Researcher: A tryptophan stands out at this site, the first of two side by side in a helical stretch. The target is a receptor L-domain-containing protein from Emiliania huxleyi, possibly just one domain of it.

Its sequence is: MQVRGNTNLASLAMPNLSDLYGYIDVHNNAKLASLTMNNLFLVDGGIISVLDNPNLASLTMPSLGGGSWWNIIVDPKPATCNVGLYTC

The starting binder is an antibody Fv: VH: EVQLQESGTELVKPGASVKISCKASGYTVTGSSTHWVKQRPEQGLEWIGYINLLFGFSKYNEKFKVKATLTADQSSSTAYMQLNSLTSEDSAVYFCKREGYTRGGQEYWGQGTTLTVSS VL: DIELTQSPSSLSASLGGKVTITCKASQDIYDHVGWYQHKPGKGPRLLIHYGSKLAPGIPSRFRGSGSGRDYSFSISNLEGGDIATYYCLQHLEGITFGGGTKLEIK

Modelled complex:
């Protein structure tokens, strides 16, 4: 899943997504303030990348728990960063 | 069929550098990372770090942060590990590993690259 | 840093027998444990992932269990092909291997 270079996207929520085969890439979204995936458990491809979203205030993926050799990268780190058992 | 092909066995002198490659063929999982693992008989297995071929990000085990430099070429589906300032402690077998579908427990490993550092 | 203490460091067992290996983490790891078989000249082979789930193609005589900090791995009905070194691994924060267990079968 890629969400890149959106100048007007203010929020992204995918409340029903639980399993994603591939990776998550949320990069360079100028107005993105909130990113929420409350049921996301598995990202099968080993990386979640949330980079260069200058106005991101909230990242919420509280149910993350799937995968064996995977990582999450968030920079800049939003004030609210809930990634379940993992570390922003 | 998915295969990870590593560069061949290396015999090098102390103080030199070496660059080990790991090329994937038949691989279909986009955006996964290549991990590197060091194996020595007395010390077992140690994780070195990973590099993501799509984004170029890397993360290192702190023990290896100075010793190893990870790079990648996505167009050739190849990850590289450079080991610097070689000593006898760097003599080991080095494996690369890429992820498949983790809910199914699928993994792909290279055959290993044997590095011997001798004076 | 999450440390794994794997016990024992070596085992000797008979064909058809059973062995149990333990792995204790320095903090709760919430089933983020893998168990690997390693034979000389080959890459490590994943046997059990996520605490108790069999990897593709692995027979059910391999079993993982545990929770929190305390995890166990067993091999029942031992075969000659099981001669190897076995490692636990945590994948909650970075990657850490246990010290390994060398299995010999007489």
């Amino acid at each position: 899943m890629q969400v890149r270079g959106n100048t007007n996207l203010a929020s992204l929520a995918m409340p029903n997504l639980s399993d994603l085969y591939g990776y998550i890439d949320v990069h360079n979204n100028a107005k993105l303030a909130s990113l929420t995936m409350n049921n996301l458990f598995l990202v099968d491809g080993g990386i979640i990348s949330v980079l260069d979203n200058p106005n991101l205030a909230s990242l919420t993926m509280p149910s993350l728990g799937g995968g064996s050799w995977w990582n999450i990268i968030v920079d800049p780190k939003p004030a609210t960063c809930n990634v379940g058992l993992y570390t922003c | 069929e998915v295969q990870l092909q590593e560069s061949g066995t290396e015999l090098v002198k102390p103080g030199a550098s070496v660059k080990i490659s790991c090329k994937a063929s038949g691989y279909t999982v986009t955006g996964s990372s290549t991990h590197w693992v060091k194996q020595r008989p007395e010390q077992g297995l140690e994780w070195i770090g990973y590099i993501n071929l799509l984004f170029g990000f890397s993360k290192y085990n702190e023990k290896f942060k100075v010793k190893a430099t990870l790079t990648a070429d996505q167009s050739s589906s190849t990850a590289y590990m450079q080991l610097n300032s070689l000593t006898s402690e760097d003599s080991a077998v080095y494996f690369c590993k890429r992820e498949g579908y983790t809910r199914g427990g699928q993994e792909y490993w290279g055959q290993g690259t044997t590095l011997t550092v001798s004076s | 840093d999450i440390e794994l203490t794997q016990s024992p460091s070596s085992l000797s067992a008979s064909l058809g027998g059973k062995v149990t290996i333990t792995c204790k983490a320095s903090q709760d790891i919430y089933d983020h444990v893998g168990w690997y078989q390693h034979k000389p000249g080959k890459g490590p082979r994943l046997l059990i992932h996520y605490g108790s789930k069999l990897a593709p193609g692995i027979p059910s005589r391999f079993r993982g269990s545990g929770s929190g900090r305390d995890y166990s791995f067993s091999i029942s009905n031992l075969e000659g092909g099981d001669i190897a070194t076995y490692y636990c691994l945590q994948h909650l924060e970075g990657i850490t291997f246990g010290g390994g267990t060398k299995l010999e079968i007489k």

Numbering runs sequentially along each chain and follows no antibody scheme. How does the Fv meet that tryptophan?

Modeller: Every structure and every effect on binding here is a model's prediction, with no assay behind it. The tryptophan is target W69, and it sits between the two antibody chains. Heavy H35, V37, W47, K97 and W109 and light Y36, L89, I95 and F97 surround it, with hydrogen bonds from heavy H35, heavy E107 and light Y36. CDR-H2 covers the target strands bearing Y23, I47, L51 and I73, while the light chain meets the target loops around G65 and Y86.

Researcher: Is heavy G31->E expected to increase affinity for the target?

Modeller: No, a decrease is expected. This CDR-H1 glycine only grazes target Y23 and I47, and the mutant cannot be placed reliably on the target. There may be too little room for a long, charged side chain. The starting design remains the current lead.

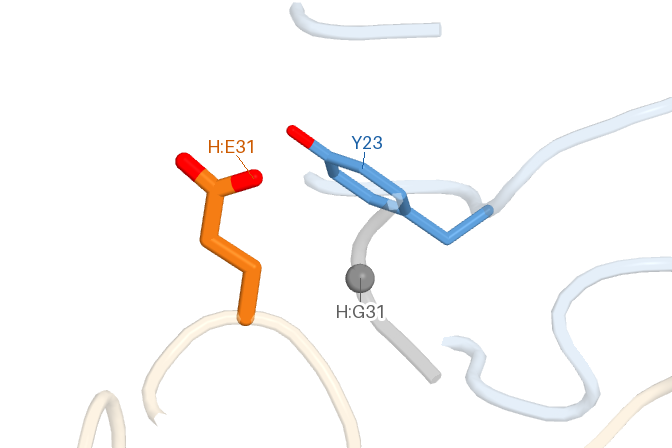
Heavy G31->E beside target Y23, with the old side chain in gray, the new one in orange and target residues in blue. The close-ups each come from a single predicted structure, whose polar contacts are dashed; the text goes by what most predictions agree on, which may be fewer bonds.

Researcher: Does light I95->F reduce how well the binder holds on?

Modeller: Yes, the predicted hold is greatly reduced. Light I95, in CDR-L3, forms part of the wall around target W69. The mutant has no dependable pose, but I suspect that a rigid phenyl ring crowds the space the tryptophan needs.

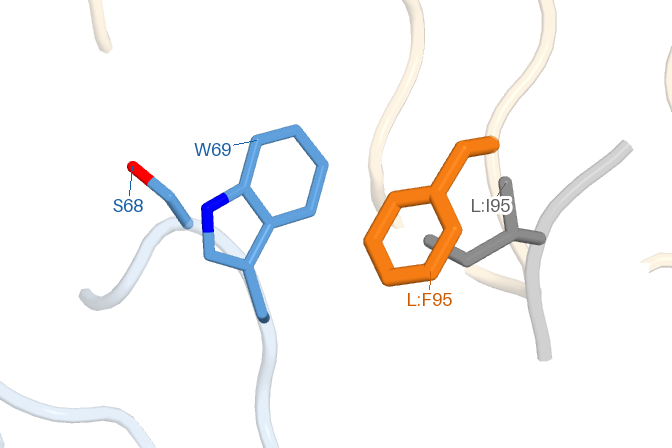
Light I95->F with target S68 and W69.

Researcher: If we dropped heavy E107->T from the panel, would we miss a better binder?

Modeller: No, predicted binding declines. This CDR-H3 glutamate hydrogen-bonds to target W69. Threonine is shorter and uncharged, so it may be a poor stand-in for the carboxylate, though the mutant's placement is too uncertain to show that.

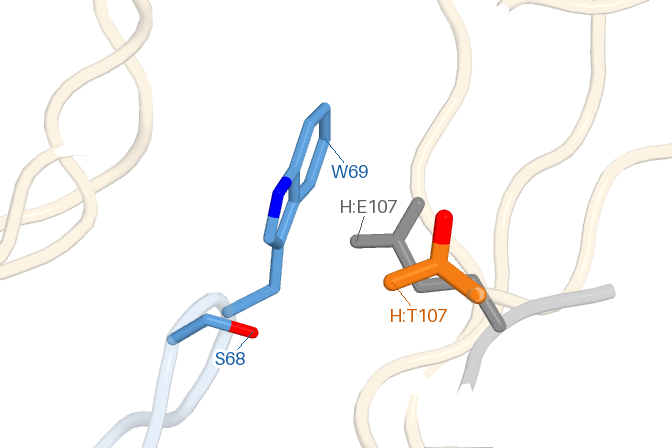
Heavy E107->T laid onto the earlier design's pose, with target S68 and W69.

Researcher: Does heavy R103->K make this a weaker binder?

Modeller: Yes, a weaker one in the prediction. Heavy R103, in CDR-H3, only brushes target Y21 and D44, and no trustworthy pose emerges with lysine. The positive charge is preserved, so arginine's reach or its flat, hydrogen-bonding end may be what matters.

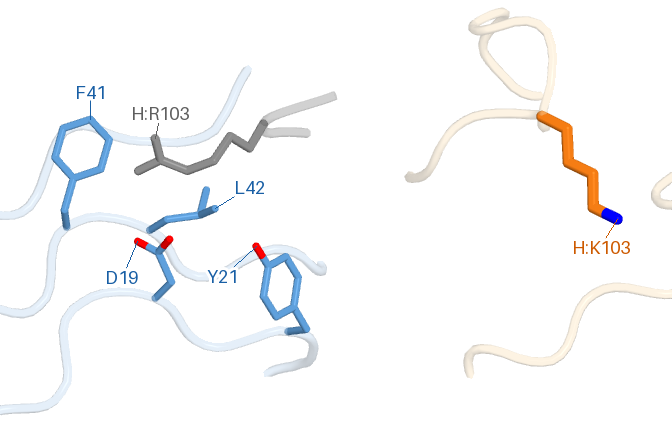
Heavy R103->K laid onto the earlier design's pose, with target D19, Y21, F41 and L42.

Researcher: Does heavy Y50->N weaken binding?

Modeller: No, it is predicted to strengthen it. The CDR-H2 tyrosine lies against target N71 and hydrogen-bonds to it, while asparagine keeps a hydrogen bond without the packing. Heavy Y101 also loses its packing with target Y21, as does heavy W109 with target W69. Those losses don't explain a gain, though a smaller polar group may simply fit more comfortably. This mutant becomes the current lead.

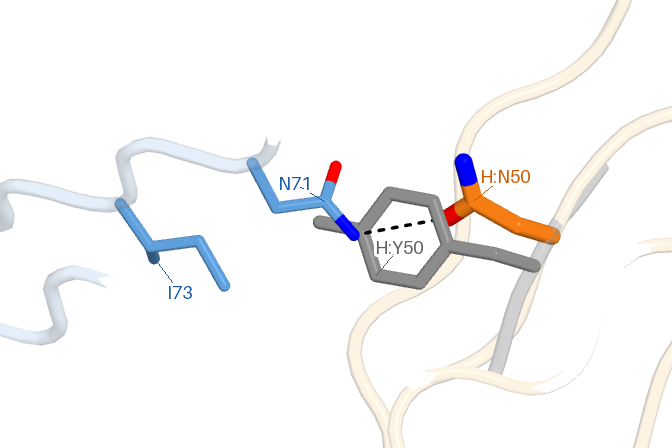
Heavy Y50->N with target N71 and I73.

Researcher: Does heavy K59->N cost us anything in binding?

Modeller: Yes, a large loss is predicted. This CDR-H2 lysine hardly reaches target N71. The asparagine finds no lasting contact, and the Fv adopts a different pose. So faint an original contact doesn't account for the loss, but the lysine may help orient the binder.

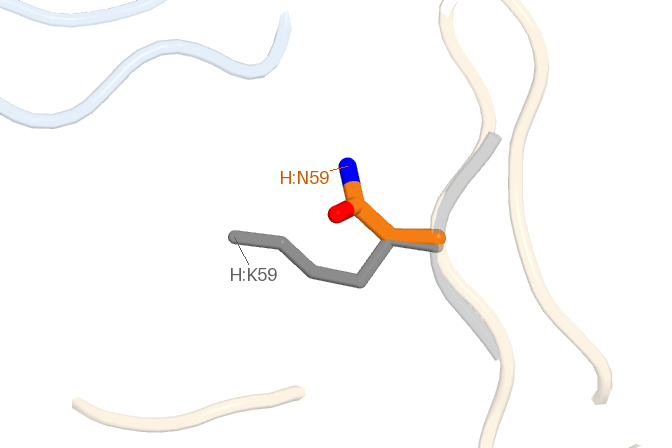
Heavy K59->N with the old binder laid onto the new pose and no target residue close enough to draw.

Researcher: Should we expect higher affinity from light L92->N?

Modeller: No, a large decrease is expected. Light L92, in CDR-L3, rests against target Y86, and the mutant has no clear binding arrangement. Asparagine is close to leucine in size but polar, so it probably makes a poorer surface for that aromatic ring.

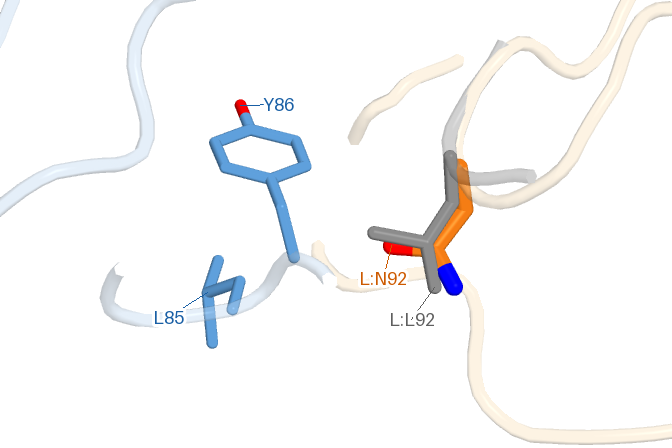
Light L92->N laid onto the earlier design's pose, with target L85 and Y86.

Researcher: Does heavy E107->F loosen the binder's hold?

Modeller: Yes, the modelled hold is far weaker. In the current lead this glutamate only skims target W69, and with phenylalanine the complex is poorly defined. Both a small polar replacement and a large aromatic one fare worse, which suggests the acidic group matters beyond its direct contact, perhaps by supporting the base of CDR-H3.

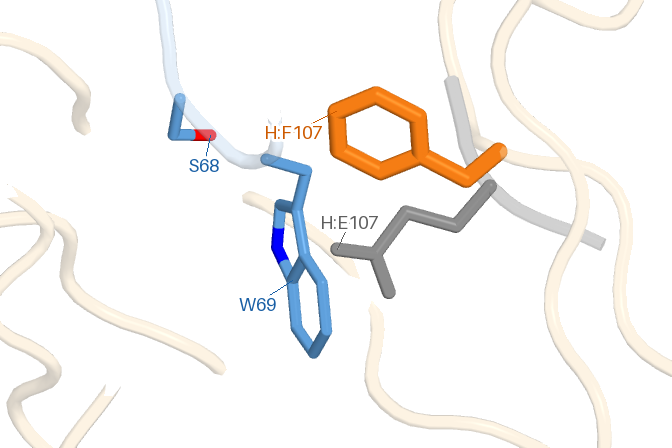
Heavy E107->F with target S68 and W69.

Researcher: Suppose we leave out heavy G31->E on the current lead. Would we be missing a better binder?

Modeller: No, predicted binding falls sharply. The glycine's glancing contacts with target Y23 and I47 give way to equally faint ones with target Y23 and G45. Light H32 gains packing against target L85, while light L92 loses its packing against target Y86. The glutamate seems to bring a charge to the interface without finding it a partner.

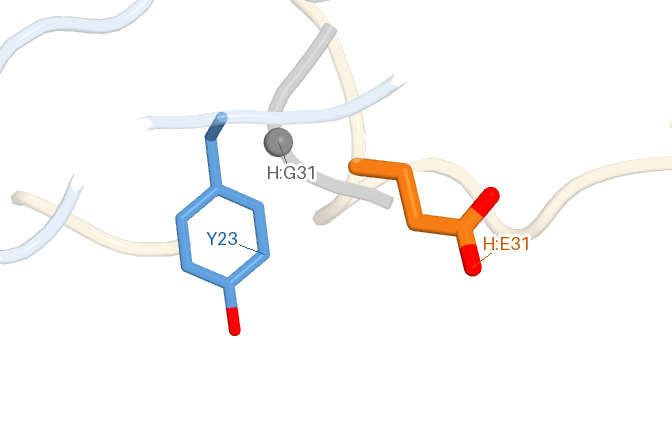
Heavy G31->E near target Y23, with the old binder laid onto the new pose.

Researcher: Is the binder weaker with heavy G104->R?

Modeller: It is predicted to be stronger, in fact. This CDR-H3 position makes only marginal contact with target D44, whether as glycine or arginine, but the pose shifts. Heavy H35 now meets target W70, heavy F57 reaches target D75, and heavy K59 hydrogen-bonds to the backbone of target I72. Light Y50 gives up its packing against target G65, and light H91 its bond to the backbone of target G67. The benefit probably comes from this reseating, perhaps because replacing a flexible glycine reshapes the loop. The substitution joins heavy Y50->N in the current lead.

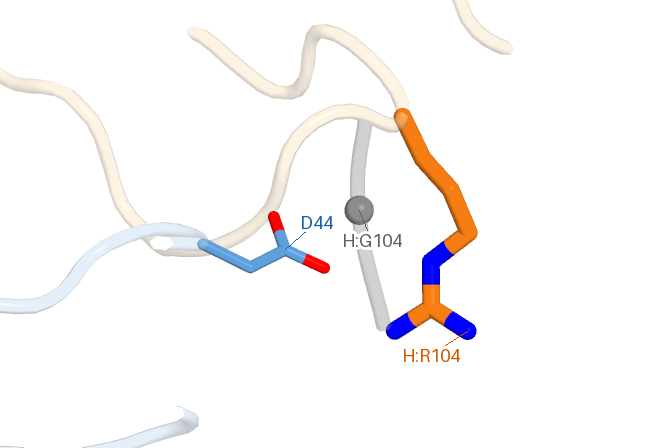
Heavy G104->R with target D44.

Researcher: Does light I95->V weaken binding?

Modeller: Yes, severely, according to the prediction. In the current lead, light I95 lies against target W70, whereas valine meets target W69. Heavy R103 also loses its packing with target L42 and D44, and its backbone hydrogen bond to that aspartate. With both phenylalanine and valine faring badly, this position appears to need a closely matched size and shape.

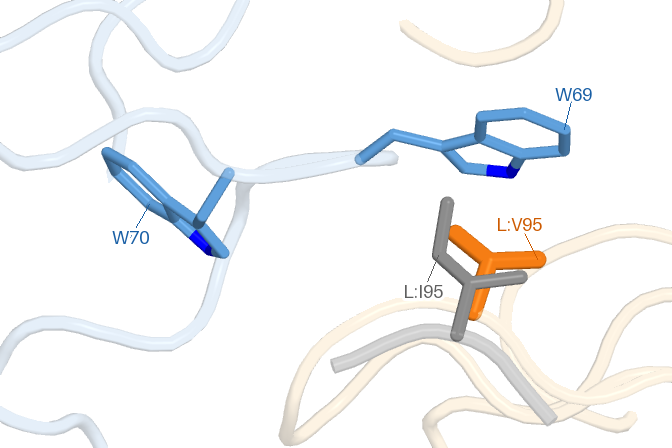
Light I95->V with target W69 and W70.

Researcher: Is there a cost in binding from light Y50->W?

Modeller: No, a gain is predicted. The CDR-L2 tyrosine hydrogen-bonds to the backbone of target G67, while tryptophan lies across target G66 and G67. Glycines leave their backbone exposed, which plausibly suits a broad, flat ring. Heavy N50 and K59 also gain packing against target W70, and light H32 bonds to the backbone of target G65, although heavy F57 loses target D75. The current lead takes on this substitution too.

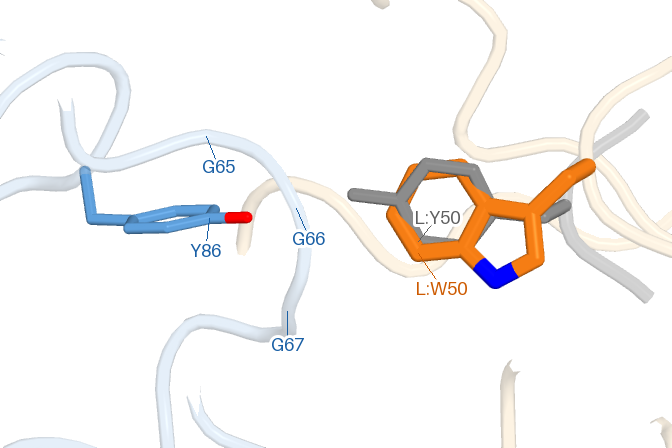
Light Y50->W with target G65, G66, G67 and Y86.

Researcher: Is light L92->P expected to raise affinity?

Modeller: No, a steep drop is expected. The leucine still sits against target Y86, and the proline mutant yields no reliable pose. Proline may distort CDR-L3, but what it shares with asparagine is the loss of leucine's projecting hydrophobic side chain, the likelier common cause.

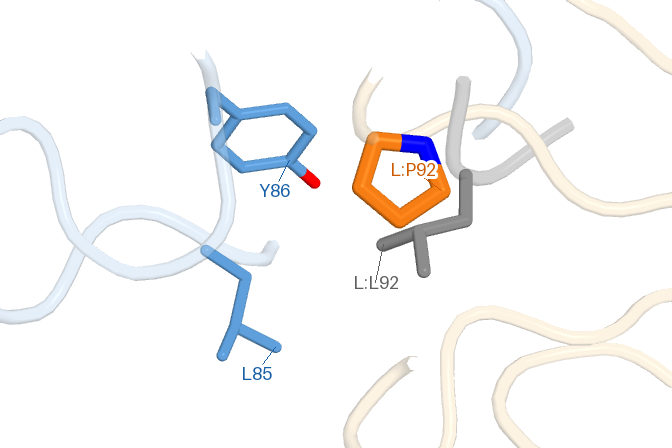
Light L92->P with target L85 and Y86.

Researcher: On this current lead, does heavy G31->E reduce the hold on the target?

Modeller: Yes, the computed hold is much reduced. The glycine lightly touches target G45, G46 and I47, whereas glutamate just reaches target D44 in a different pose. That brings like charges near each other. Since the substitution fares worse in three backgrounds, though, a need for glycine's small size or flexibility is the more general inference.

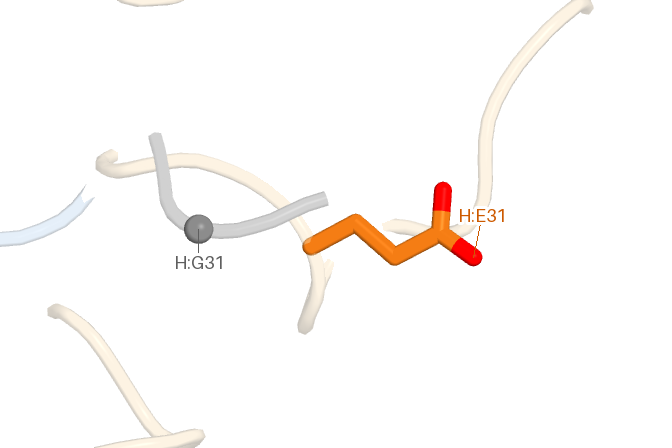
Heavy G31->E with the old binder laid onto the new pose and no target residue near enough to draw.

Researcher: Would dropping heavy E99->R mean missing a better binder?

Modeller: No, modelled binding declines steeply. This CDR-H3 glutamate presses against target W70 and hydrogen-bonds to it. Arginine instead forms a salt bridge with target D44, and the pose shifts. Heavy H35 moves from target W70 to W69, which also gains heavy K97 and light L89 but loses heavy W47. Heavy V29 comes away from target G45. The salt bridge apparently cannot make up for disturbing the fit around target W70.

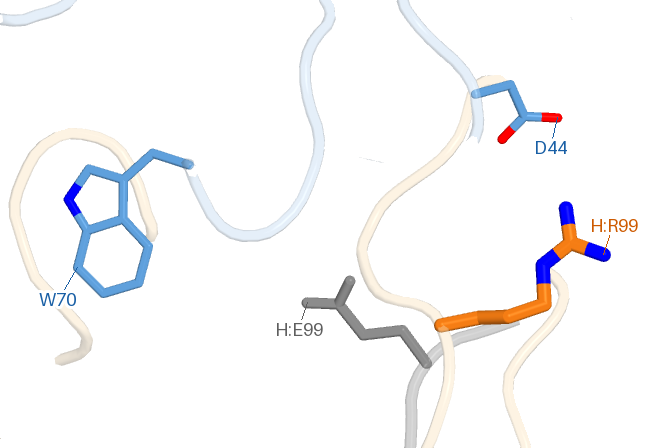
Heavy E99->R with target D44 and W70.

Researcher: Does heavy F57->Y make for a weaker binder?

Modeller: Not weaker, just about equivalent in the prediction. This CDR-H2 phenylalanine covers target L51 and I73, while tyrosine keeps only the latter contact. An aromatic ring there may be enough, with the hydroxyl adding no evident benefit. The current lead keeps phenylalanine.

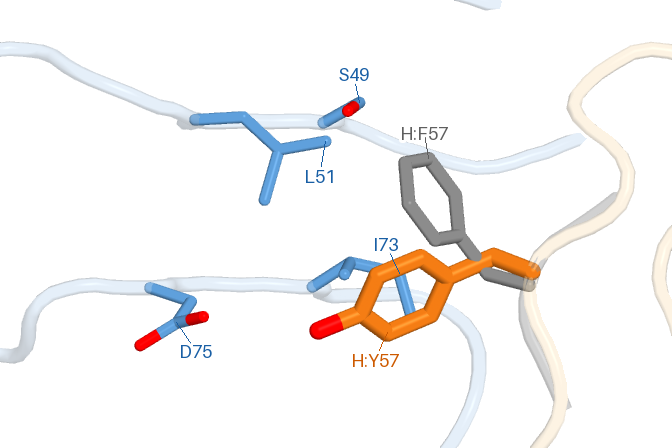
Heavy F57->Y with target S49, L51, I73 and D75.

Researcher: Does heavy F55->Y weaken binding?

Modeller: No, predicted binding looks essentially unaffected. Heavy F55, also in CDR-H2, lies against target Y23, D25 and I47. Tyrosine keeps the isoleucine contact and trades the other packing for a hydrogen bond to target D25. The exchange seems roughly even, and the current lead is unchanged.

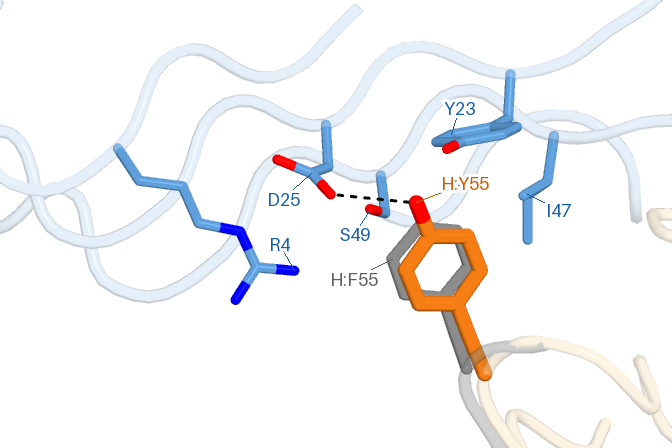
Heavy F55->Y with target R4, Y23, D25, I47 and S49.

Researcher: Does heavy S32->K cost us any binding?

Modeller: Yes, a loss is predicted. This CDR-H1 serine scarcely meets target G45. Lysine lies along target G45 and G46 and forms a salt bridge with target D44, while heavy R103 gains another with target D19. Light H32, however, loses its bond to the backbone of target G65. The contacts alone don't explain the decline, though pulling charged groups out of water may cost more than pairing them returns.

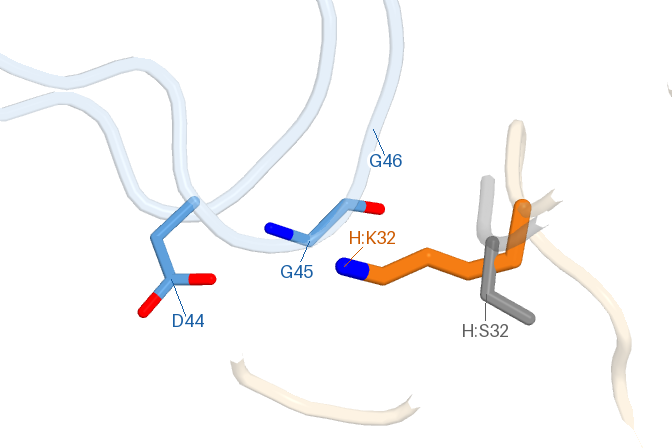
Heavy S32->K with target D44, G45 and G46.

Researcher: Which design comes out best overall?

Modeller: The one carrying heavy Y50->N/G104->R and light Y50->W, which is predicted to bind far better than the start and has a confidently modelled interface.

Its sequence is: VH: EVQLQESGTELVKPGASVKISCKASGYTVTGSSTHWVKQRPEQGLEWIGNINLLFGFSKYNEKFKVKATLTADQSSSTAYMQLNSLTSEDSAVYFCKREGYTRRGQEYWGQGTTLTVSS VL: DIELTQSPSSLSASLGGKVTITCKASQDIYDHVGWYQHKPGKGPRLLIHWGSKLAPGIPSRFRGSGSGRDYSFSISNLEGGDIATYYCLQHLEGITFGGGTKLEIK

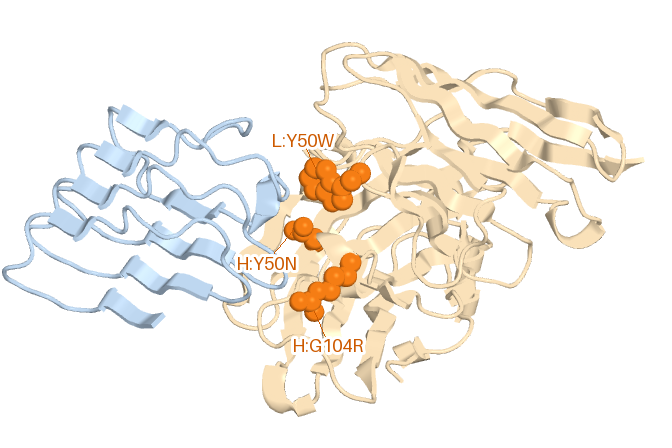
The whole final complex, with the target in pale blue, the binder in pale orange and the side chains that differ from the start as orange spheres.

Researcher: So what does this target want from a binder?

Modeller: The predictions favor a close fit around its paired tryptophans. Target W70 is enclosed by heavy H35, N50, K59 and E99 and light H91 and I95, while target W69 rests against heavy W47 and K59. The preferred side chains there are a small polar one at heavy 50, lysine at heavy 59, a hydrogen-bonding glutamate at heavy 99 and isoleucine at light 95.

Around that core, they favor a broad ring at light 50 over target G66 and G67, and leucine at light 92 against target Y86. Phenylalanine or tyrosine serves at heavy 55 or 57 on the target's strands. Heavy Y101, T102 and R103 engage target D44, and arginine at heavy 104 and glutamate at heavy 107 seem to help indirectly.

They argue against glutamate in place of heavy G31, lysine in place of heavy R103, and resizing light I95. They also disfavor reaching for target D44 with a new positive charge at heavy 32 or 99: in both cases the salt bridge forms, yet predicted binding falls.